Substitutions in a nanobody designed against MraZ

The target was the transcriptional regulator MraZ from an unclassified Dehalococcoidia bacterium.

Target sequence: MAFRGTYEHTLDDRGRVAIPARYRHLFSEGIILVQGEDGCVEMYNPHDFEVSSEAYTAEPVATRHGRHLRRTRFAPAFDAELDRQGRVVVPPFLRQWGDLNGGVIICGREDCLEIWNPQCWAQEMGQMGQAKPEEGT

Starting nanobody, numbered sequentially along the chain: QVQLQESGGGLVQAGGSLRLSCAASGSTSGITLMGWYRQAPGKQRELVAVIYYGGTRYADSVKGRFTISRDNAKNTVYLQMDSLRPEDTAVYYCNAVDFSRNALFYWGQGTQVTVSS

Nothing was measured experimentally; all structures and binding effects are computational predictions.

Round 1. The first substitution was G55N, in CDR2, where the glycine had made no lasting contact with the target. Predicted binding after G55N was greatly improved, and the variant became the template, the design on which further substitutions were made. Asn55 hydrogen-bonded through its backbone to target Gln119, and binder Leu33 settled against target Pro118 and Ala122, although binder Leu47 lost some contacts. Since the new bond came from the main chain, the asparagine probably helped by steadying the loop in a suitable shape.

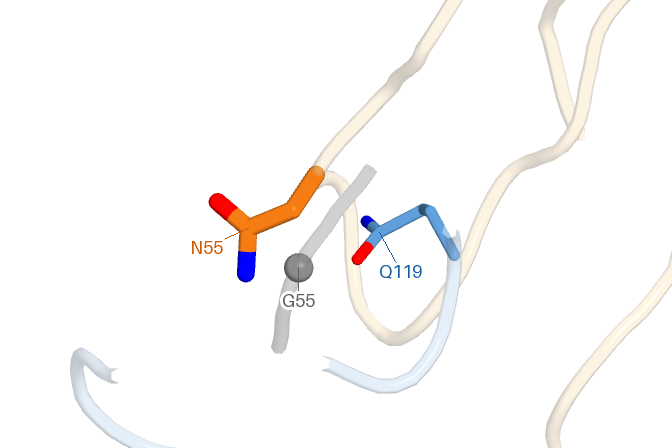
G55N beside target Gln119, with the old side chain in gray, the new one in orange and target residues in blue. Here and below, any dashes link polar atoms that lie close in one sampled model; the text follows the consensus of the predictions, so the two can differ.

Round 2. L33G/V97S changed Leu33 in CDR1, which lay against target Pro118 and Ala122, and Val97 in CDR3, which touched target Trp121. Under this pair the modelled interface became far weaker, and the template was retained. The variant could not be placed reliably on the target. Both substitutions removed nonpolar surface facing the same helix, a plausible cause, though their separate effects could not be read.

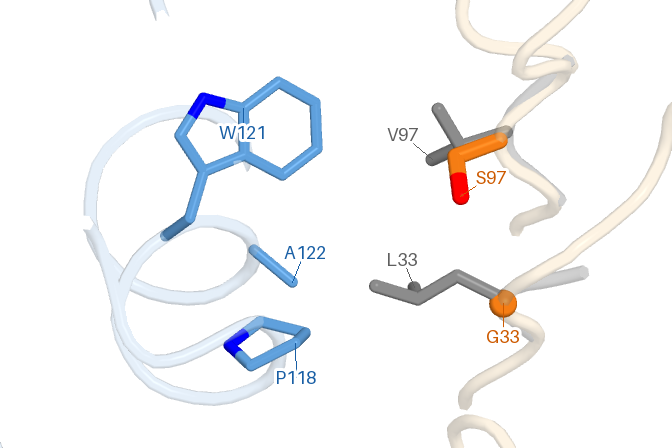
L33G/V97S laid onto the template's pose, with target Pro118, Trp121 and Ala122.

Round 3. R57L replaced a CDR2 arginine that rested against target Gln119. With leucine swapped in, the nanobody was expected to bind much like the template, which stayed in place. Leu57 kept the Gln119 contact, while the binder's framework lost contacts with target Ala131 and Pro133. In this background, an aliphatic chain seemed to serve as well as a charged one.

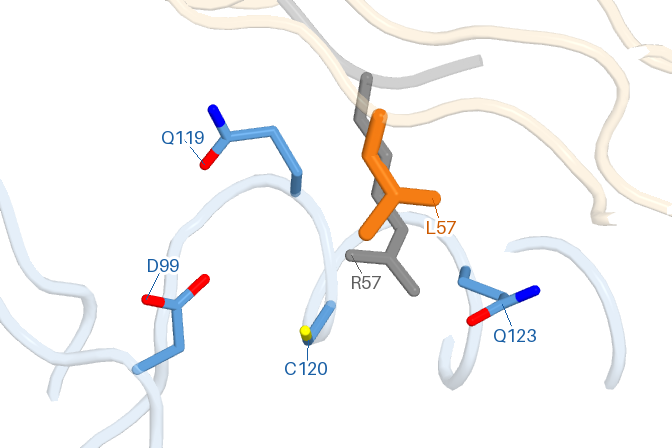
R57L with target Asp99, Gln119, Cys120 and Gln123.

Round 4. F99L altered the CDR3 phenylalanine that contacted target Thr6, Glu8, Ile105 and Trp121. Computed binding afterwards was essentially unchanged, so the template was kept. Leu99 held all of those partners except Thr6. Elsewhere, binder Leu33 reached target Trp121, but binder Thr32 lost its hydrogen bond to target Glu8. The aromatic ring was apparently dispensable, with the gains and losses perhaps cancelling.

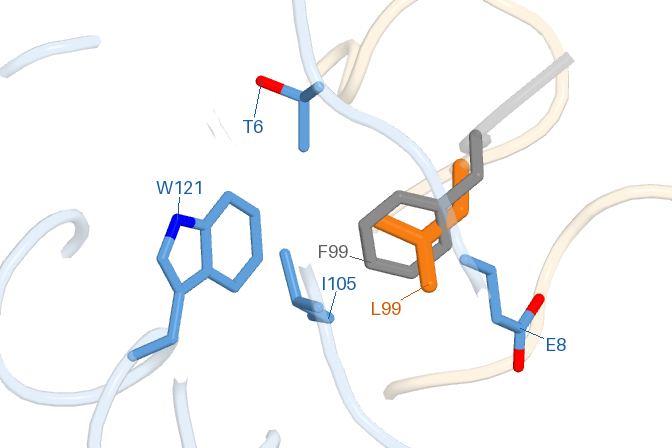
F99L with target Thr6, Glu8, Ile105 and Trp121.

Round 5. A103G removed a CDR3 methyl group that sat against target Thr6 and Trp121. The predicted interface became neither stronger nor weaker, and the glycine was not adopted. Gly103 only grazed those two residues, while its neighbour Asn102 picked up target Gly5. The methyl group probably contributed little.

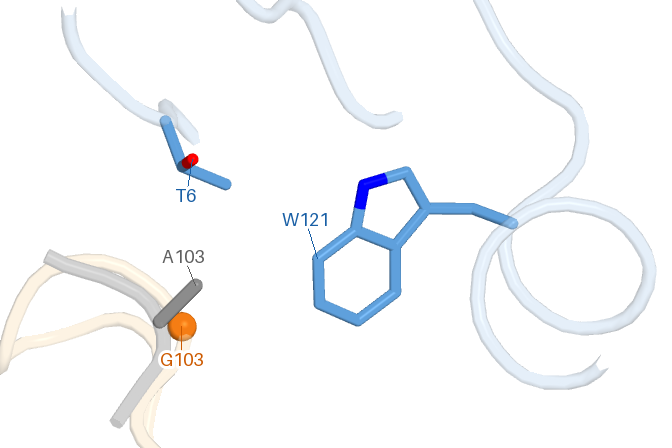
A103G with target Thr6 and Trp121.

Round 6. V97I/F105R changed two CDR3 residues: Val97, touching target Trp121, and Phe105, spanning target Trp121, Met125 and Ala131. The nanobody ended up a far weaker binder in the prediction, and the pair was discarded. Ile97 still met Trp121, but Arg105 exchanged the ring's contacts for a hydrogen bond to the Met125 backbone. Binder Arg45 also lost its bond to the backbone of target Gly126. Uncovering a hydrophobic patch was the likelier cause, although crowding by the isoleucine could not be excluded.

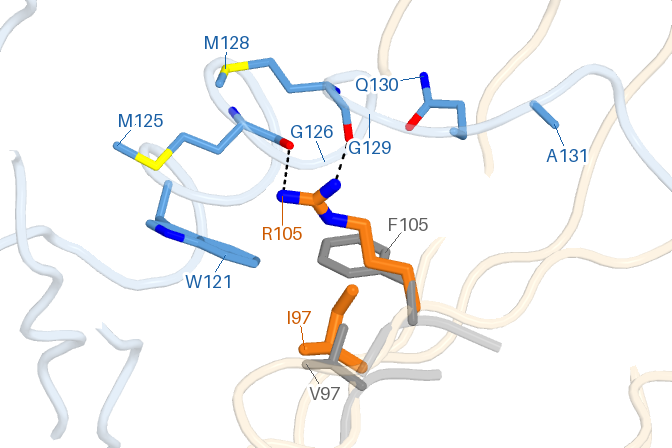
V97I/F105R with target Trp121 and Met125 and nearby residues through Ala131.

Round 7. T32N replaced a CDR1 threonine that touched and hydrogen-bonded to target Glu8. Modelled binding after T32N was about the same, and the template stood. Asn32 made both interactions, and binder Leu33 gained contact with target Trp121. Either small hydrogen-bond donor seemed able to serve the carboxylate.

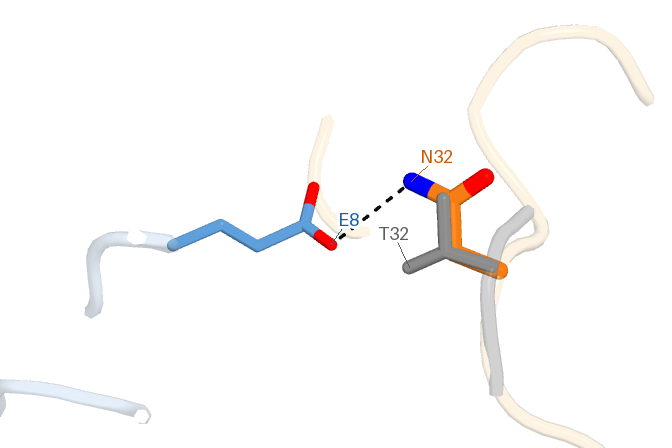
T32N with target Glu8.

Round 8. F99W put tryptophan in place of the phenylalanine lying among target Thr6, Glu8, Ile105 and Trp121. Under F99W the computed interface became much weaker, and the substitution was dropped. No dependable binding arrangement emerged. Given that leucine had been tolerated, the indole was probably too large for the space between the target's strands and helix.

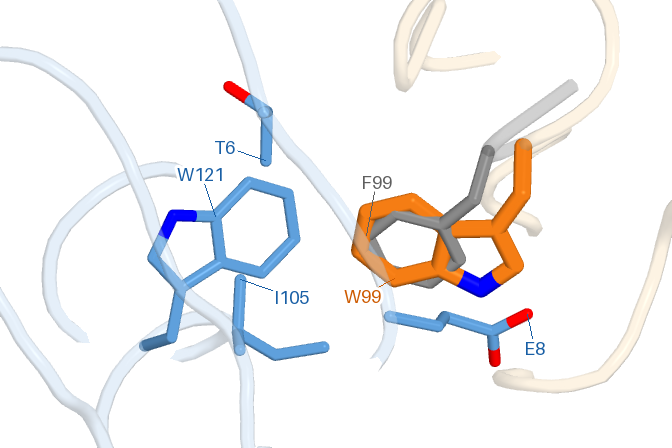
F99W with target Thr6, Glu8, Ile105 and Trp121.

Round 9. L33E/Y52E placed glutamates at Leu33, which touched target Pro118 and Ala122, and at Tyr52 in CDR2, which hydrogen-bonded to target Glu8 and lay against target Gly103 and Pro118. With both swapped in, the nanobody was predicted to bind far more weakly, and neither was kept. Its position on the target became uncertain. Burying carboxylates against a nonpolar surface is costly, and Glu52 might also have repelled Glu8, but either substitution could have been responsible.

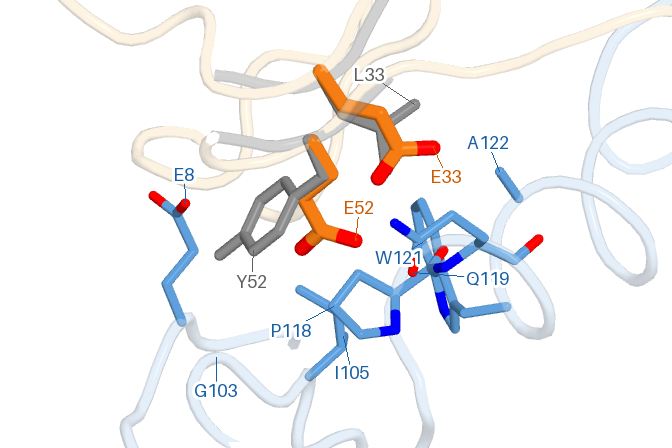
L33E/Y52E laid onto the template's pose, with target residues including Glu8, Pro118, Trp121 and Ala122.

Round 10. Y52R/V97Y changed the same tyrosine, with its contacts to target Glu8, Gly103 and Pro118, along with the valine beside target Trp121. Predicted binding was sharply reduced, leaving the template as it was. Again there was no trustworthy model of the complex. Arginine may have been a poor replacement for the ring against Pro118, or tyrosine too bulky at position 97; the pairing left this unresolved.

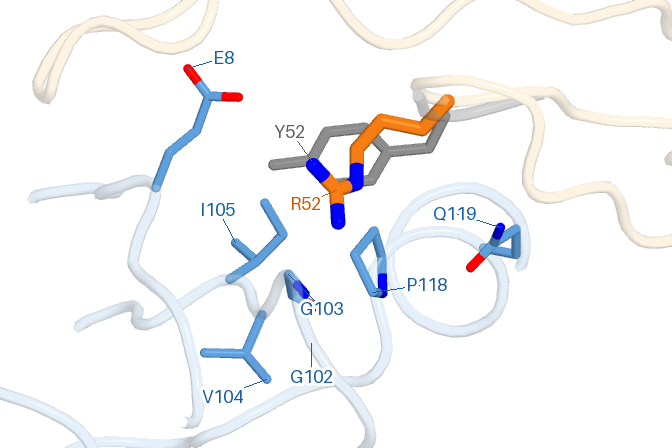
Y52R, with the variant laid onto the template's pose, near target Glu8, Gly103, Ile105 and Pro118.

Round 11. L33I/Y53R altered Leu33, against target Pro118 and Ala122, and Tyr53 in CDR2, which only brushed target Glu8. Under these substitutions the modelled interface became stronger, and this variant became the template. Ile33 added target Trp121 to the leucine's contacts, and Arg53 formed a salt bridge with Glu8. Binder Tyr37, Tyr52 and Arg57 gained contacts along the helix, while binder Arg45 let go of target Ala131 and Pro133. Both a closer hydrophobic fit and charge pairing were plausible, and neither substitution was tested alone.

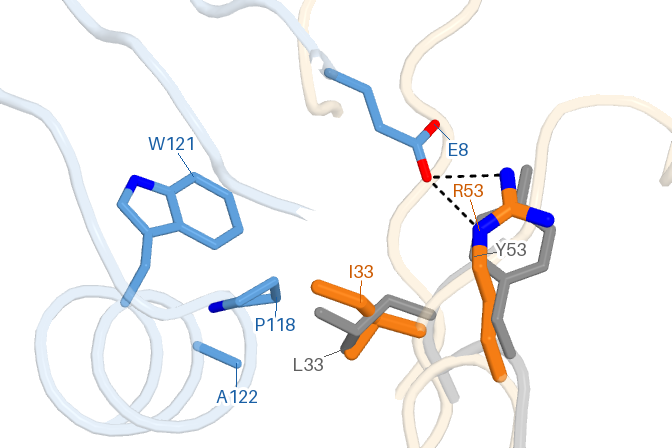
L33I/Y53R with target Glu8, Pro118, Trp121 and Ala122.

Round 12. I33L/R57T changed Ile33, on target Pro118, Trp121 and Ala122, and Arg57, which now touched target Gln119 and Cys120 and hydrogen-bonded to target Gln123. The nanobody ended up a weaker predicted binder, so the template was retained. Leu33 kept the isoleucine's partners, whereas Thr57 reached only Gln119, and the binder's framework lost its hold on target Gln127. The contacts pointed to threonine's short reach, which would fit the earlier tolerance of the longer leucine at position 57, but the reversion at position 33 may have contributed.

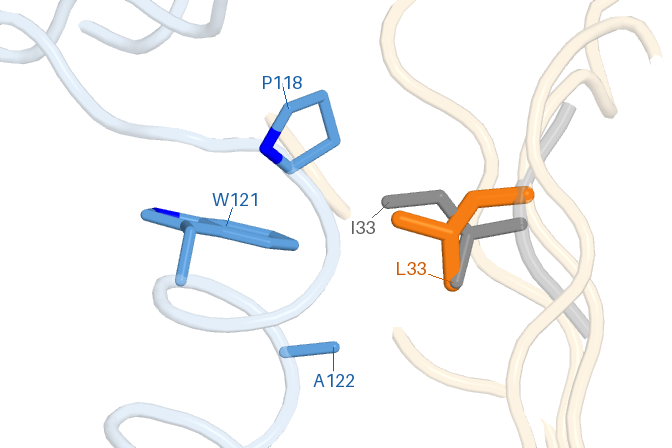
I33L with target Pro118, Trp121 and Ala122.

Round 13. Y52L/F99R replaced two aromatics: Tyr52, contacting target Glu8, Gly103, Pro118 and Gln119, and Phe99, contacting target Thr6, Glu8, Ile105 and Trp121. Computed binding was greatly reduced, and the pair was set aside. The variant found no convincing placement. Leucine could not supply the tyrosine's hydrogen bond to Glu8, and arginine would have brought charge against Ile105 and Trp121; either might have sufficed.

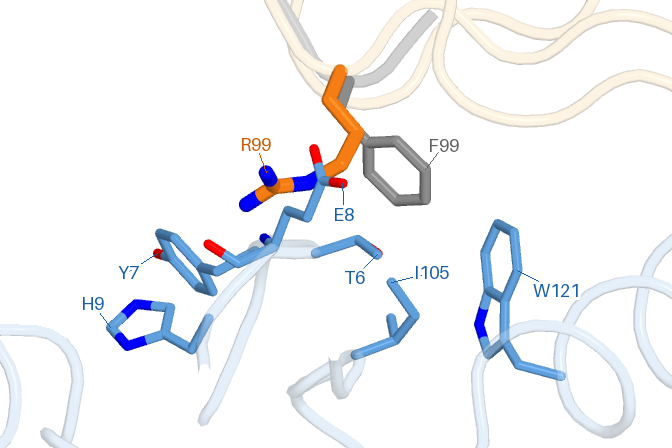
F99R, with the variant laid onto the template's pose, near target Thr6, Glu8, Ile105 and Trp121.

Round 14. F99L was tried again, now alongside Ile33 and Arg53, with the phenylalanine still touching target Thr6, Glu8, Ile105 and Trp121. This time the predicted interface became stronger, and the variant became the template. As in round 4, Leu99 kept all but Thr6, and binder Thr32 released Glu8; binder Ile33 also lost target Pro118. These contacts did not explain the gain. Possibly losing the Thr32 bond mattered less once Arg53 engaged Glu8.

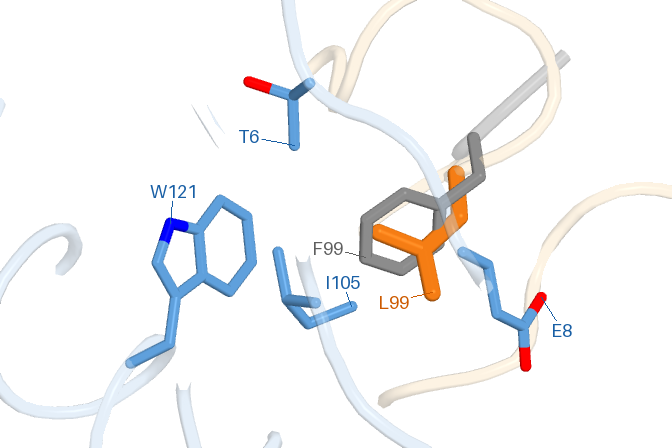
F99L with target Thr6, Glu8, Ile105 and Trp121.

Round 15. I33N replaced the isoleucine resting on target Trp121 and Ala122. With asparagine swapped in, the nanobody was expected to bind far more weakly, and the isoleucine stayed. No reliable complex was obtained. An amide of similar size probably could not be buried there without hydrogen-bond partners. This single substitution suggested that position 33 needed to be hydrophobic, consistent with rounds 2 and 9.

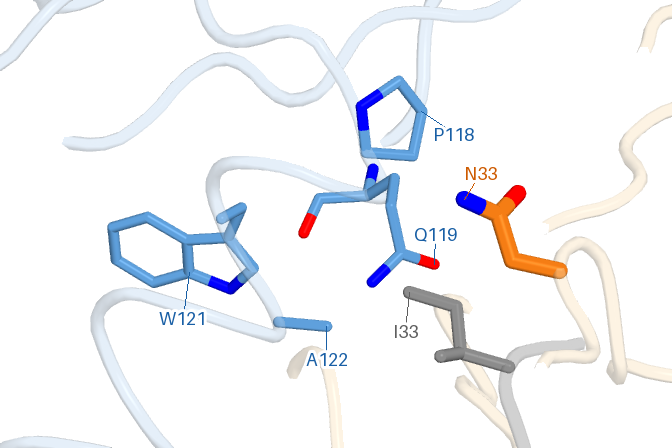
I33N with target Pro118, Gln119, Trp121 and Ala122.

The best design came from round 14 and carried L33I/Y53R/G55N/F99L. Its predicted binding was far better than that of the starting nanobody, though its interface was modelled with only moderate confidence.

Final sequence: QVQLQESGGGLVQAGGSLRLSCAASGSTSGITIMGWYRQAPGKQRELVAVIYRGNTRYADSVKGRFTISRDNAKNTVYLQMDSLRPEDTAVYYCNAVDLSRNALFYWGQGTQVTVSS

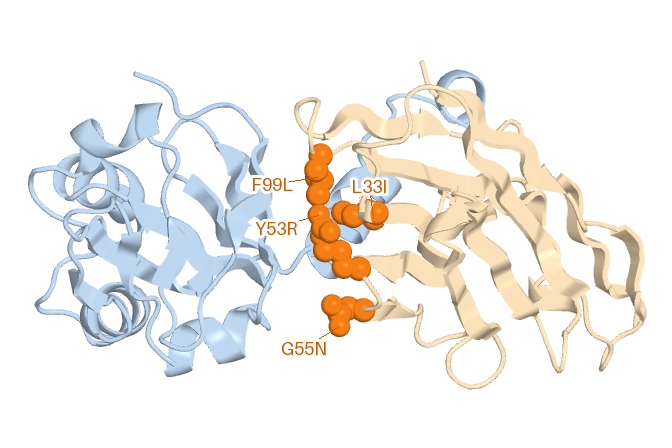
The final complex, with the target in pale blue, the nanobody in pale orange and side chains differing from the start as orange spheres.

Overall, the predictions favored hydrophobic cover for the target helix around Trp121 and Ala122, supplied by binder Ile33, Val97, Leu99 and Phe105. Position 33 suited a branched aliphatic residue, and position 99 leucine or, depending on the background, equally phenylalanine. Beside this patch, they favored polar partners for target Glu8, namely binder Tyr52 and Arg53, with Asn55 and a long side chain at position 57 against target Gln119. Binder positions 32 and 103 tolerated the conservative changes tried. The clearest things to avoid were asparagine at position 33 and tryptophan at position 99. Charged residues on the hydrophobic patch and replacement of Tyr52, Val97 or Phe105 were also disfavored, although that evidence came only from paired substitutions.